# Interface chemistry of a minibinder against an ArnR1-like protein

The target is an ArnR1-like winged helix-turn-helix domain-containing protein from Methanobrevibacter, and the sequence used may represent a single domain of it.

Target sequence: MDKETIDAISYVQMSKYRMKVLIDLKEGLKIPSIIAESTGIRINHVSRTLKELKEKQLIIVLNPEKTQGRLYQITDLGKEVLKYIK

The site comprises two helical stretches of the target, around P32 to E37 and I43 to E55, with the adjoining loop residues I31 and R42, a loop from T67 to R70, and Y72 on a strand. The binder is a helical protein of 82 residues.

Starting design: QSAEEEAENNPEALKLFDNEEVIGELRVFISMLKDKEGESKEFIKSMIKMIIKDLEIEMKQYGYSKTIEEAIKEAKEALKEN

Predicted complex (target, then binder):
Amino acid sequence: MDKETIDAISYVQMSKYRMKVLIDLKEGLKIPSIIAESTGIRINHVSRTLKELKEKQLIIVLNPEKTQGRLYQITDLGKEVLKYIK
Amino acid sequence: QSAEEEAENNPEALKLFDNEEVIGELRVFISMLKDKEGESKEFIKSMIKMIIKDLEIEMKQYGYSKTIEEAIKEAKEALKEN
């Protein structure tokens, strides 16, 4: 297991919000408001959490130039990290 | 209430962080509300209400924003009319 994956596991495990949001995105593509509805996390916290997960390449934005709402998707790294948490 | 929620520890520096995306989604739902009927309309209303509540909490915790206040007013008006 490489250093990037080890660091990412710790990063996610240190935050319940990171864990919940990453797990939620295993279900499929979602916009922030749907993630908030699904997790029960306030949408502003979801938005901040998505930025954190994106910075670590655990998720990506499929439509970064859209003004209608961004679709977030778990990456292969994100799925790998979840193997060690779930 | 996690200690890991760093925005709560420095409210002025992180005030209204990423609210533009949240307000954008709210306005998309407002637009959809005017064009939808039946079960879709009720779902859209519930999403608008959830976002209003979350934005009101954001202002209470991190301070007043005219941009957020105006978005909430627009959303509440749309709910009354539909």

Every structure described here, and every gain, loss or tie, is computed rather than measured. Each round mutates the incumbent, the best design so far, and compares the variant with it.

## 1. E25Q

The binder's E25, in helix 3, lies against target I31 and P32 and hydrogen-bonds to both the side chain and backbone of S33. The E25Q variant is dropped, as it is predicted to bind far worse. No reliable placement on the target emerges. Glutamine is almost the same size as glutamate, which suggests that the charged carboxylate, with its paired acceptor oxygens, is what matters.

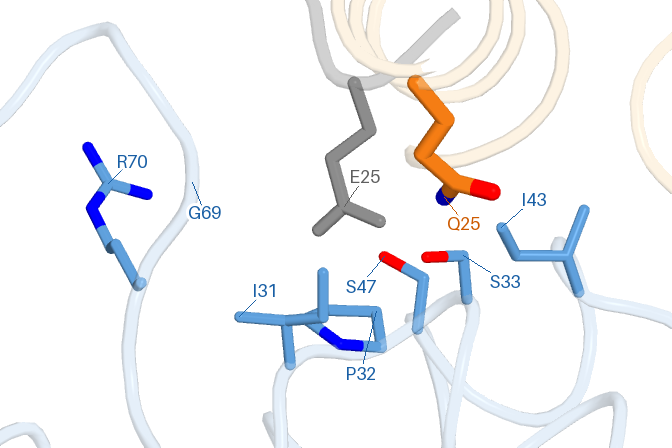
E25Q overlaid on the incumbent's pose, with the old side chain gray, the new one orange and target residues, including I31, P32 and S33, blue. In every panel, a dashed line is a polar contact in that particular model; the text follows the consensus of the predictions, so the two can differ.

## 2. M50Q

M50Q replaces a methionine in binder helix 4 that rests on target S33, A36 and E37. In simulations of the complex, the variant binds far less favorably than the incumbent. Its position on the target is uncertain. A polar amide is probably a poor substitute for methionine's nonpolar end, because it must shed water to lie against the target helix.

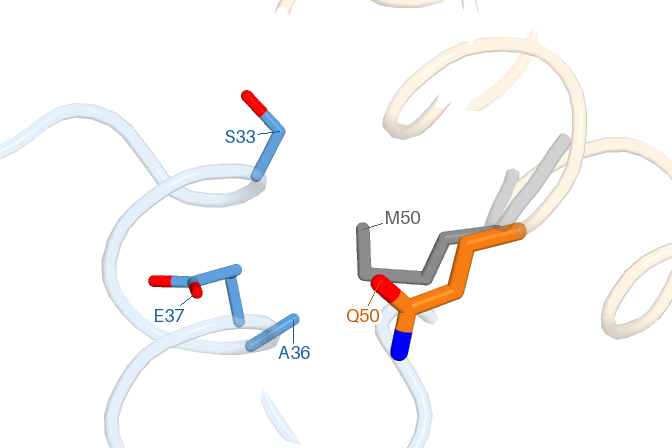
M50Q on the incumbent's pose, beside target S33, A36 and E37.

## 3. F43I

The binder's F43, also in helix 4, contacts target I34. Introducing F43I sharply lowers predicted affinity, and no dependable complex results. Isoleucine is still hydrophobic, so the loss may reflect the reach and broad face of the phenyl ring, which a shorter, branched side chain cannot supply.

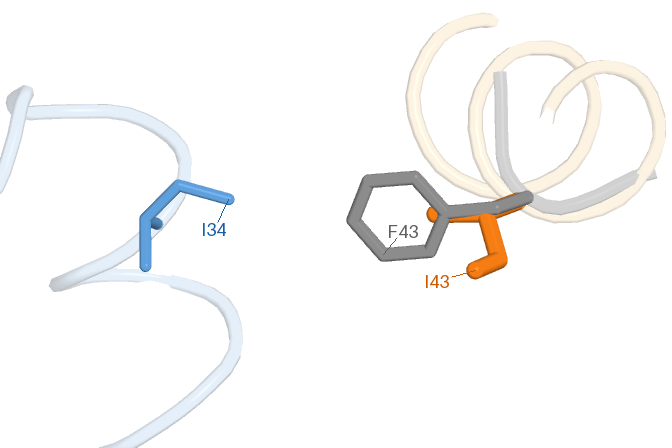
F43I on the incumbent's pose, beside target I34.

## 4. Q61E

Q61E alters a glutamine in binder helix 4 that hydrogen-bonds to target R42. The variant is predicted to bind better and becomes the incumbent. E61 now forms a salt bridge with the same arginine. The likely benefit is an added charge attraction that requires almost no change in shape.

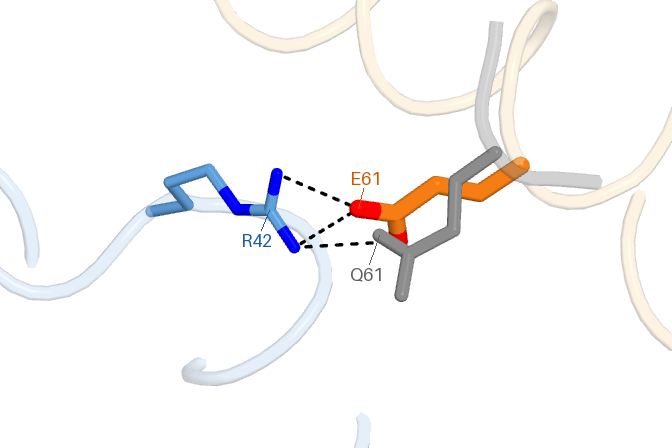
Q61E with target R42.

## 5. E25W

E25W places tryptophan where the binder's glutamate meets target I31, P32 and S33. The simulated variant binds much less favorably than the incumbent and has no well-defined binding mode. The indole ring cannot accept hydrogen bonds as a carboxylate does, and its bulk may add to the difficulty.

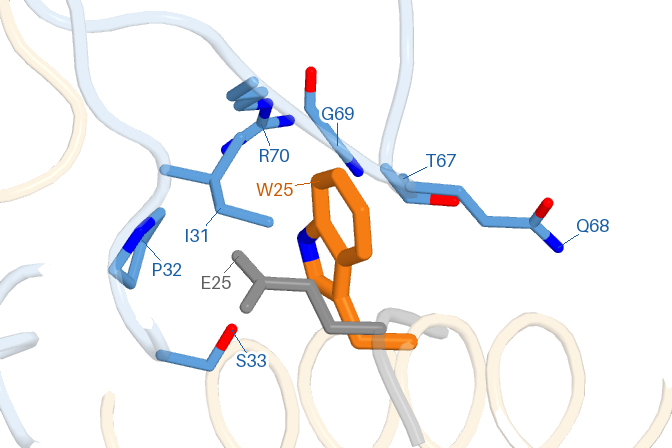
E25W on the incumbent's pose, near target I31 to S33 and T67 to R70.

## 6. F29Y

The binder's F29, in helix 3, only grazes target S33. Introducing F29Y raises predicted affinity, and the mutation is carried forward with Q61E. Y29 both rests against target S33 and hydrogen-bonds to it. Since tyrosine differs only by a hydroxyl, that group plausibly turns a marginal contact into a specific one.

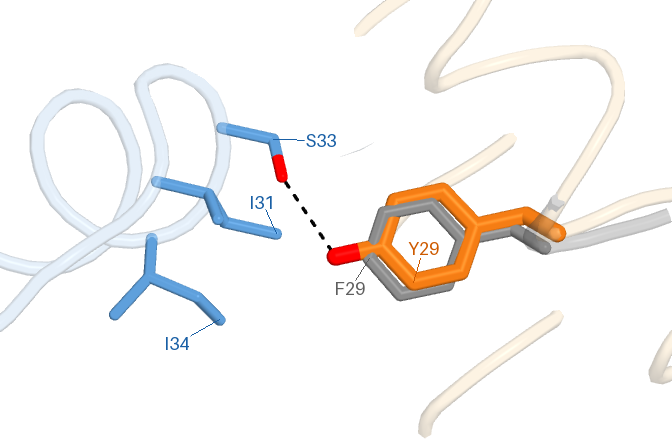
F29Y with target I31, S33 and I34.

## 7. S2D, F17L and E25Q

This round mutates the binder's S2, a loop residue with no lasting target contact; F17, a loop residue now lying against target N44 and S47; and E25, the partner of target S33. The variant is predicted to bind far worse and is discarded. Its contacts cannot be assigned reliably. E25Q was damaging alone and could account for the loss, leaving the effects of S2D and F17L unknown.

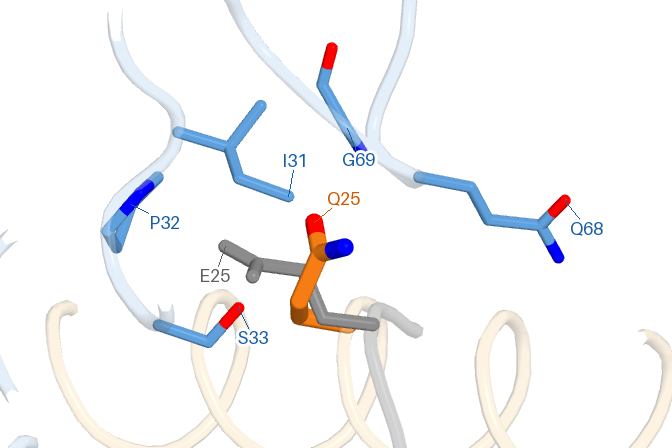
E25Q on the incumbent's pose, near target I31 to S33, Q68 and G69.

## 8. E25D, I52L and D54Y

E25D shortens the binder side chain that bonds to target S33. In helix 4, I52L changes a residue without steady target contact, while D54Y replaces an aspartate that touches target R42 and I43 and hydrogen-bonds to the I43 backbone. In simulation, the variant binds far less favorably than the incumbent, with no trustworthy arrangement of the chains. Aspartate may fall short of target S33, and tyrosine may disrupt the bond to I43, but these effects cannot be separated.

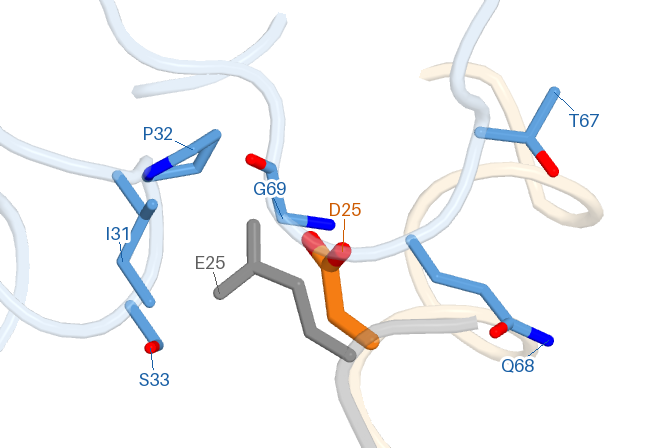
E25D on the incumbent's pose, near target I31 to S33 and T67 to G69.

## 9. F17L, M47F and D54Y

The binder's F17 contacts target N44 and S47, its M47 contacts target S33, I34 and E37, and its D54 bonds to the target's I43 backbone. Introducing F17L, M47F and D54Y together greatly lowers predicted affinity and leaves the complex ill-defined. The new aromatic rings may crowd the face of helix 4. D54Y also featured in the previous round, but neither variant isolates it.

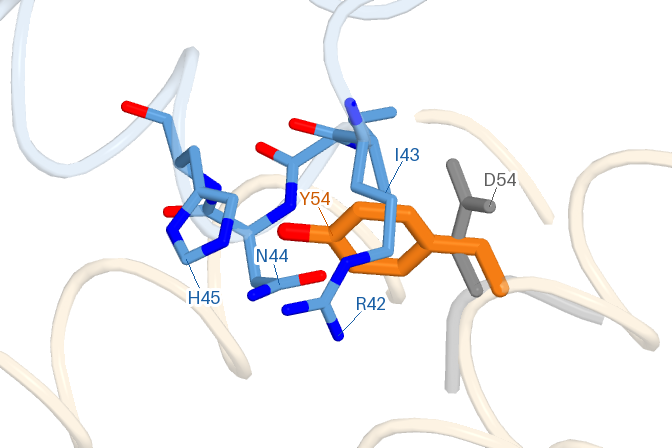
D54Y on the incumbent's pose, beside target R42, I43, N44 and H45.

## 10. E21W

The binder's E21, in helix 3, sits against target P32 and Y72, hydrogen-bonds to Y72 and forms a salt bridge with R70. The E21W variant is set aside, with far worse predicted binding. It cannot be placed with confidence. Tryptophan gives up the negative charge and probably fits poorly among these neighbors.

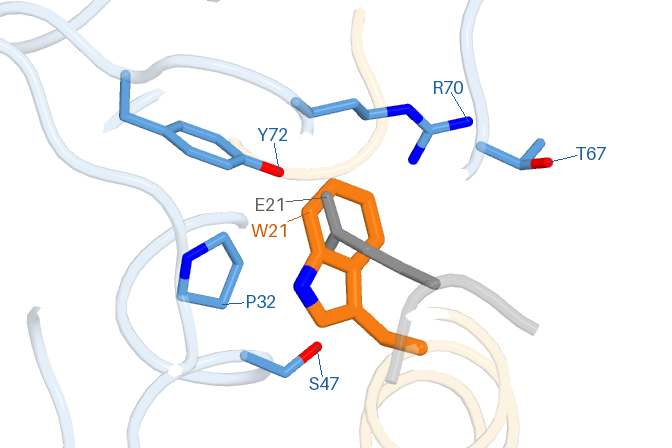
E21W on the incumbent's pose, with target residues including P32, R70 and Y72.

## 11. E25V

E25V puts a small hydrophobic residue at the binder position facing target I31, P32 and S33. In the modelled complex, the variant binds much less favorably than the incumbent, and its orientation is unresolved. Valine might suit the nonpolar I31 and P32, but its side chain offers S33 no hydrogen bond, which appears to matter more.

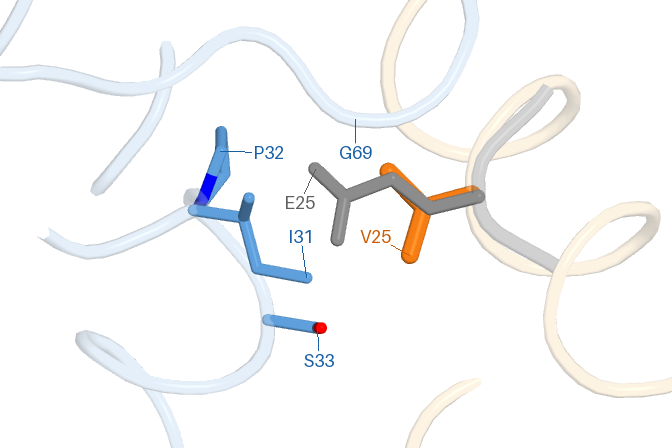
E25V on the incumbent's pose, near target I31, P32, S33 and G69.

## 12. E25N

E25N offers target S33 a short, neutral amide in place of the binder's glutamate. This mutation steeply lowers predicted affinity and yields no credible bound structure. Asparagine can form hydrogen bonds, so the result agrees with E25Q in suggesting that polarity alone is insufficient here.

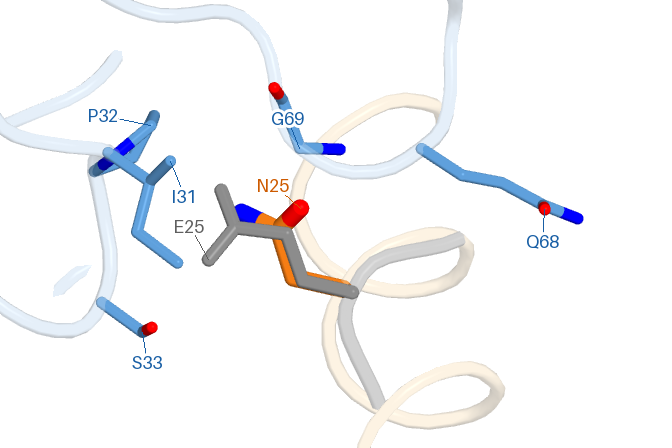
E25N on the incumbent's pose, near target I31 to S33, Q68 and G69.

## 13. G24N

The binder's G24, in helix 3, makes only glancing contact with T67 and Q68 in the target loop. The G24N variant is predicted to bind far worse and is dropped. No reliable structure is available to explain why, although an added side chain might interfere with the loop's close approach.

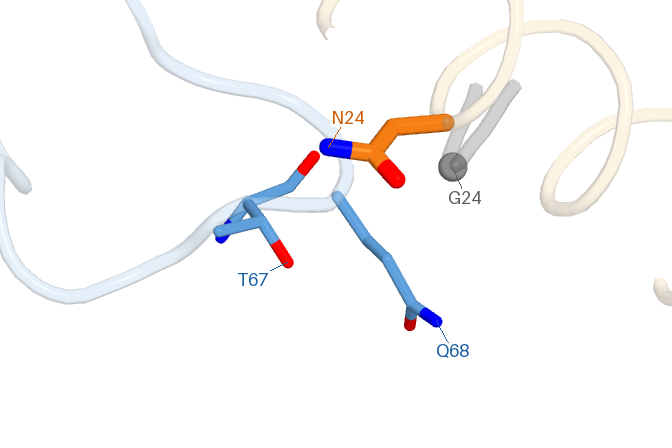
G24N on the incumbent's pose, beside target T67 and Q68.

## 14. A7P, L16E and G24T

The binder's A7, in helix 1, has no steady target contact, its loop residue L16 brushes target R48, and its G24 brushes target T67 and Q68. In simulations, the variant carrying A7P, L16E and G24T binds about as favorably as the incumbent, which is retained.

Neither P7 nor E16 holds a target contact, T24 just reaches target T67, and binder N19 gains a hydrogen bond to target N44. Glycine is therefore not indispensable at position 24, at least in this combination, though the tie could conceal offsetting effects.

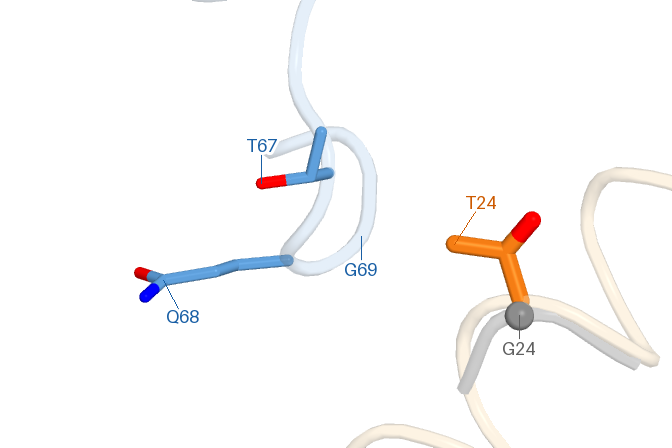
G24T with target T67, Q68 and G69.

## 15. Y29E

The binder's Y29 leans on target S33 and hydrogen-bonds to it. Introducing Y29E strongly lowers predicted affinity, leaving the bound geometry in doubt. Both phenylalanine and tyrosine support a modelled complex, so the ring probably matters. A second carboxylate a helical turn from binder E25 may also be unfavorable.

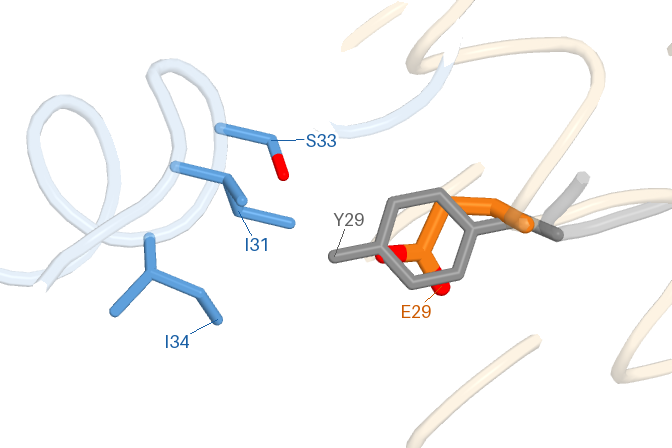
Y29E on the incumbent's pose, beside target I31, S33 and I34.

## 16. V28A

V28A trims a valine in binder helix 3 that contacts target Q68. The variant shows no clear predicted gain or loss and is not carried forward. Alanine still touches Q68, suggesting that valine's extra methyl groups contribute little.

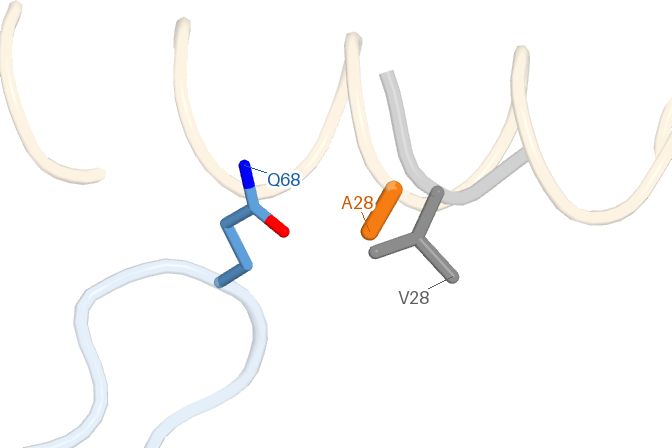
V28A with target Q68.

## 17. E21Y

E21Y replaces the binder glutamate that engages target P32, R70 and Y72. The simulated variant binds far less favorably than the incumbent, without a convincing position on the target. Tyrosine can hydrogen-bond, but like tryptophan it is bulky and cannot form the salt bridge. Either property could explain both losses.

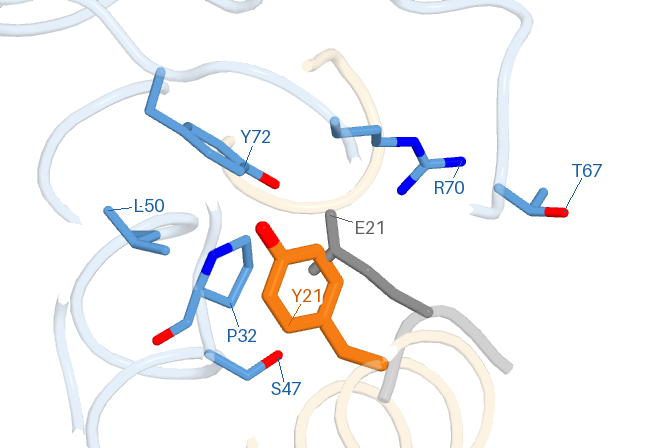
E21Y on the incumbent's pose, with target residues including P32, S47, R70 and Y72.

## 18. A7R, V28G and K36A

Of the binder residues mutated here, only V28 has a steady partner, target Q68; A7 in helix 1 and K36 in a loop have none. Introducing A7R, V28G and K36A raises predicted affinity, and all three enter the incumbent.

R7 lies near the like charge of target K51, G28 scarcely reaches target Q68, and binder A36 makes no lasting contact. Elsewhere, binder V22 gains contact with target N44, while binder M47 loses contact with target I34. These changes do not readily explain the improvement. A small shift in how the binder sits is possible, but no single mutation can be credited.

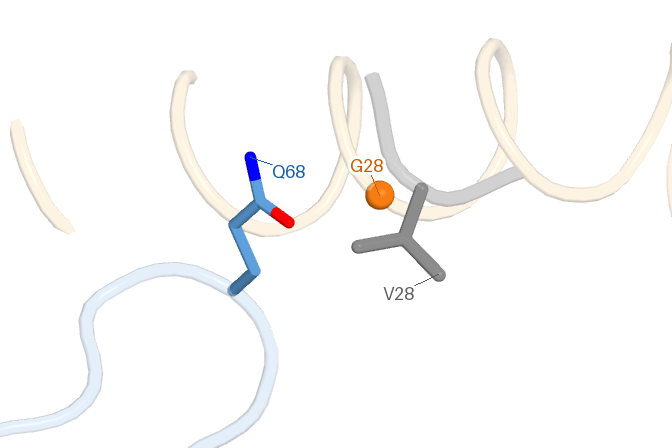
V28G with target Q68.

## 19. G24Q

G24Q adds a long polar side chain where the binder's glycine skims target T67 and Q68. The variant is predicted to bind worse and is dropped. Q24 rests against target T67, and binder D18 gains a salt bridge with target K51. However, binder E21 loses its hydrogen bond to target S47 and its salt bridge with R70, and binder V22 parts from target N44. Glutamine probably displaces helix 3, costing more than the new contacts return.

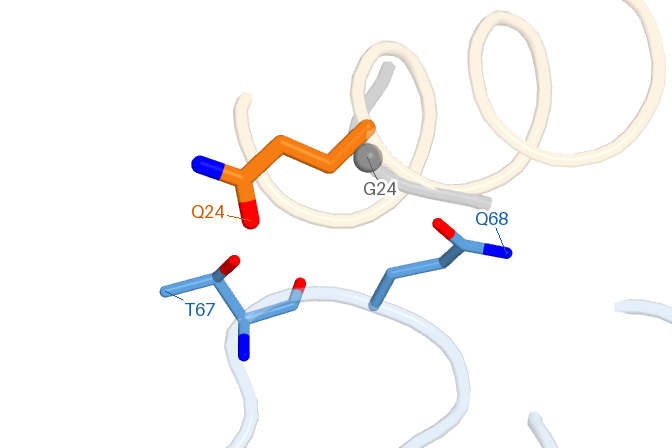
G24Q with target T67 and Q68.

## What the target wants from a binder

The best design is the round 18 variant, carrying A7R, V28G, F29Y, K36A and Q61E. It is predicted to bind far better than the starting design, and its interface is modelled with confidence.

Final design: QSAEEERENNPEALKLFDNEEVIGELRGYISMLKDAEGESKEFIKSMIKMIIKDLEIEMKEYGYSKTIEEAIKEAKEALKEN

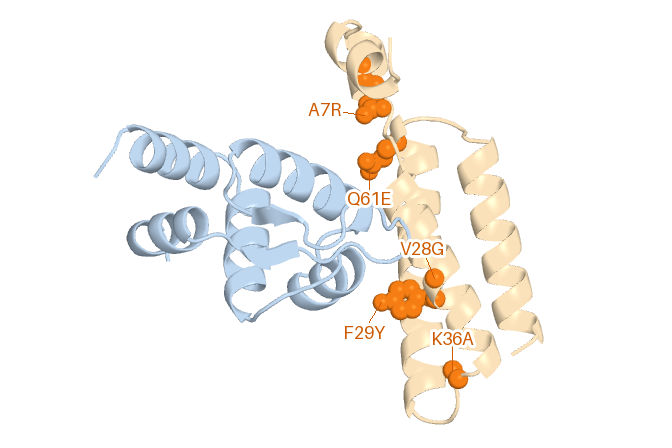
The final complex, with the target pale blue, the binder pale orange and side chains that differ from the start as orange spheres.

The predictions favor an interface carried by binder helices 3 and 4. In helix 3, the clearest preference is for glutamate at position 25, bonded to the side chain and backbone of target S33. Tyrosine at 29 adds a hydrogen bond to that serine, and glutamate at 21 engages target S47, R70 and Y72. Facing the target's T67 and Q68, small residues suffice: the best design has glycine at both 24 and 28, and alanine at 28 does about as well as valine.

In helix 4, the predictions favor phenylalanine at 43 against target I34 and methionine at 50 across target S33, A36 and E37. Further along, the binder's acidic D54, E58 and E61 gather around target R42, with D54 also bonding to the target's I43 backbone and E58 pairing with target R48. Of these acids, only E61 is supported by an isolated mutation.

The predictions disfavor amides or hydrophobic residues at binder position 25, large aromatics at 21, glutamate at 29, isoleucine at 43, glutamine at 50, and asparagine or glutamine at 24. Overall, they favor side chains that complement the target's S33 and R42 while preserving the nearby hydrophobic contacts and leaving its loop room.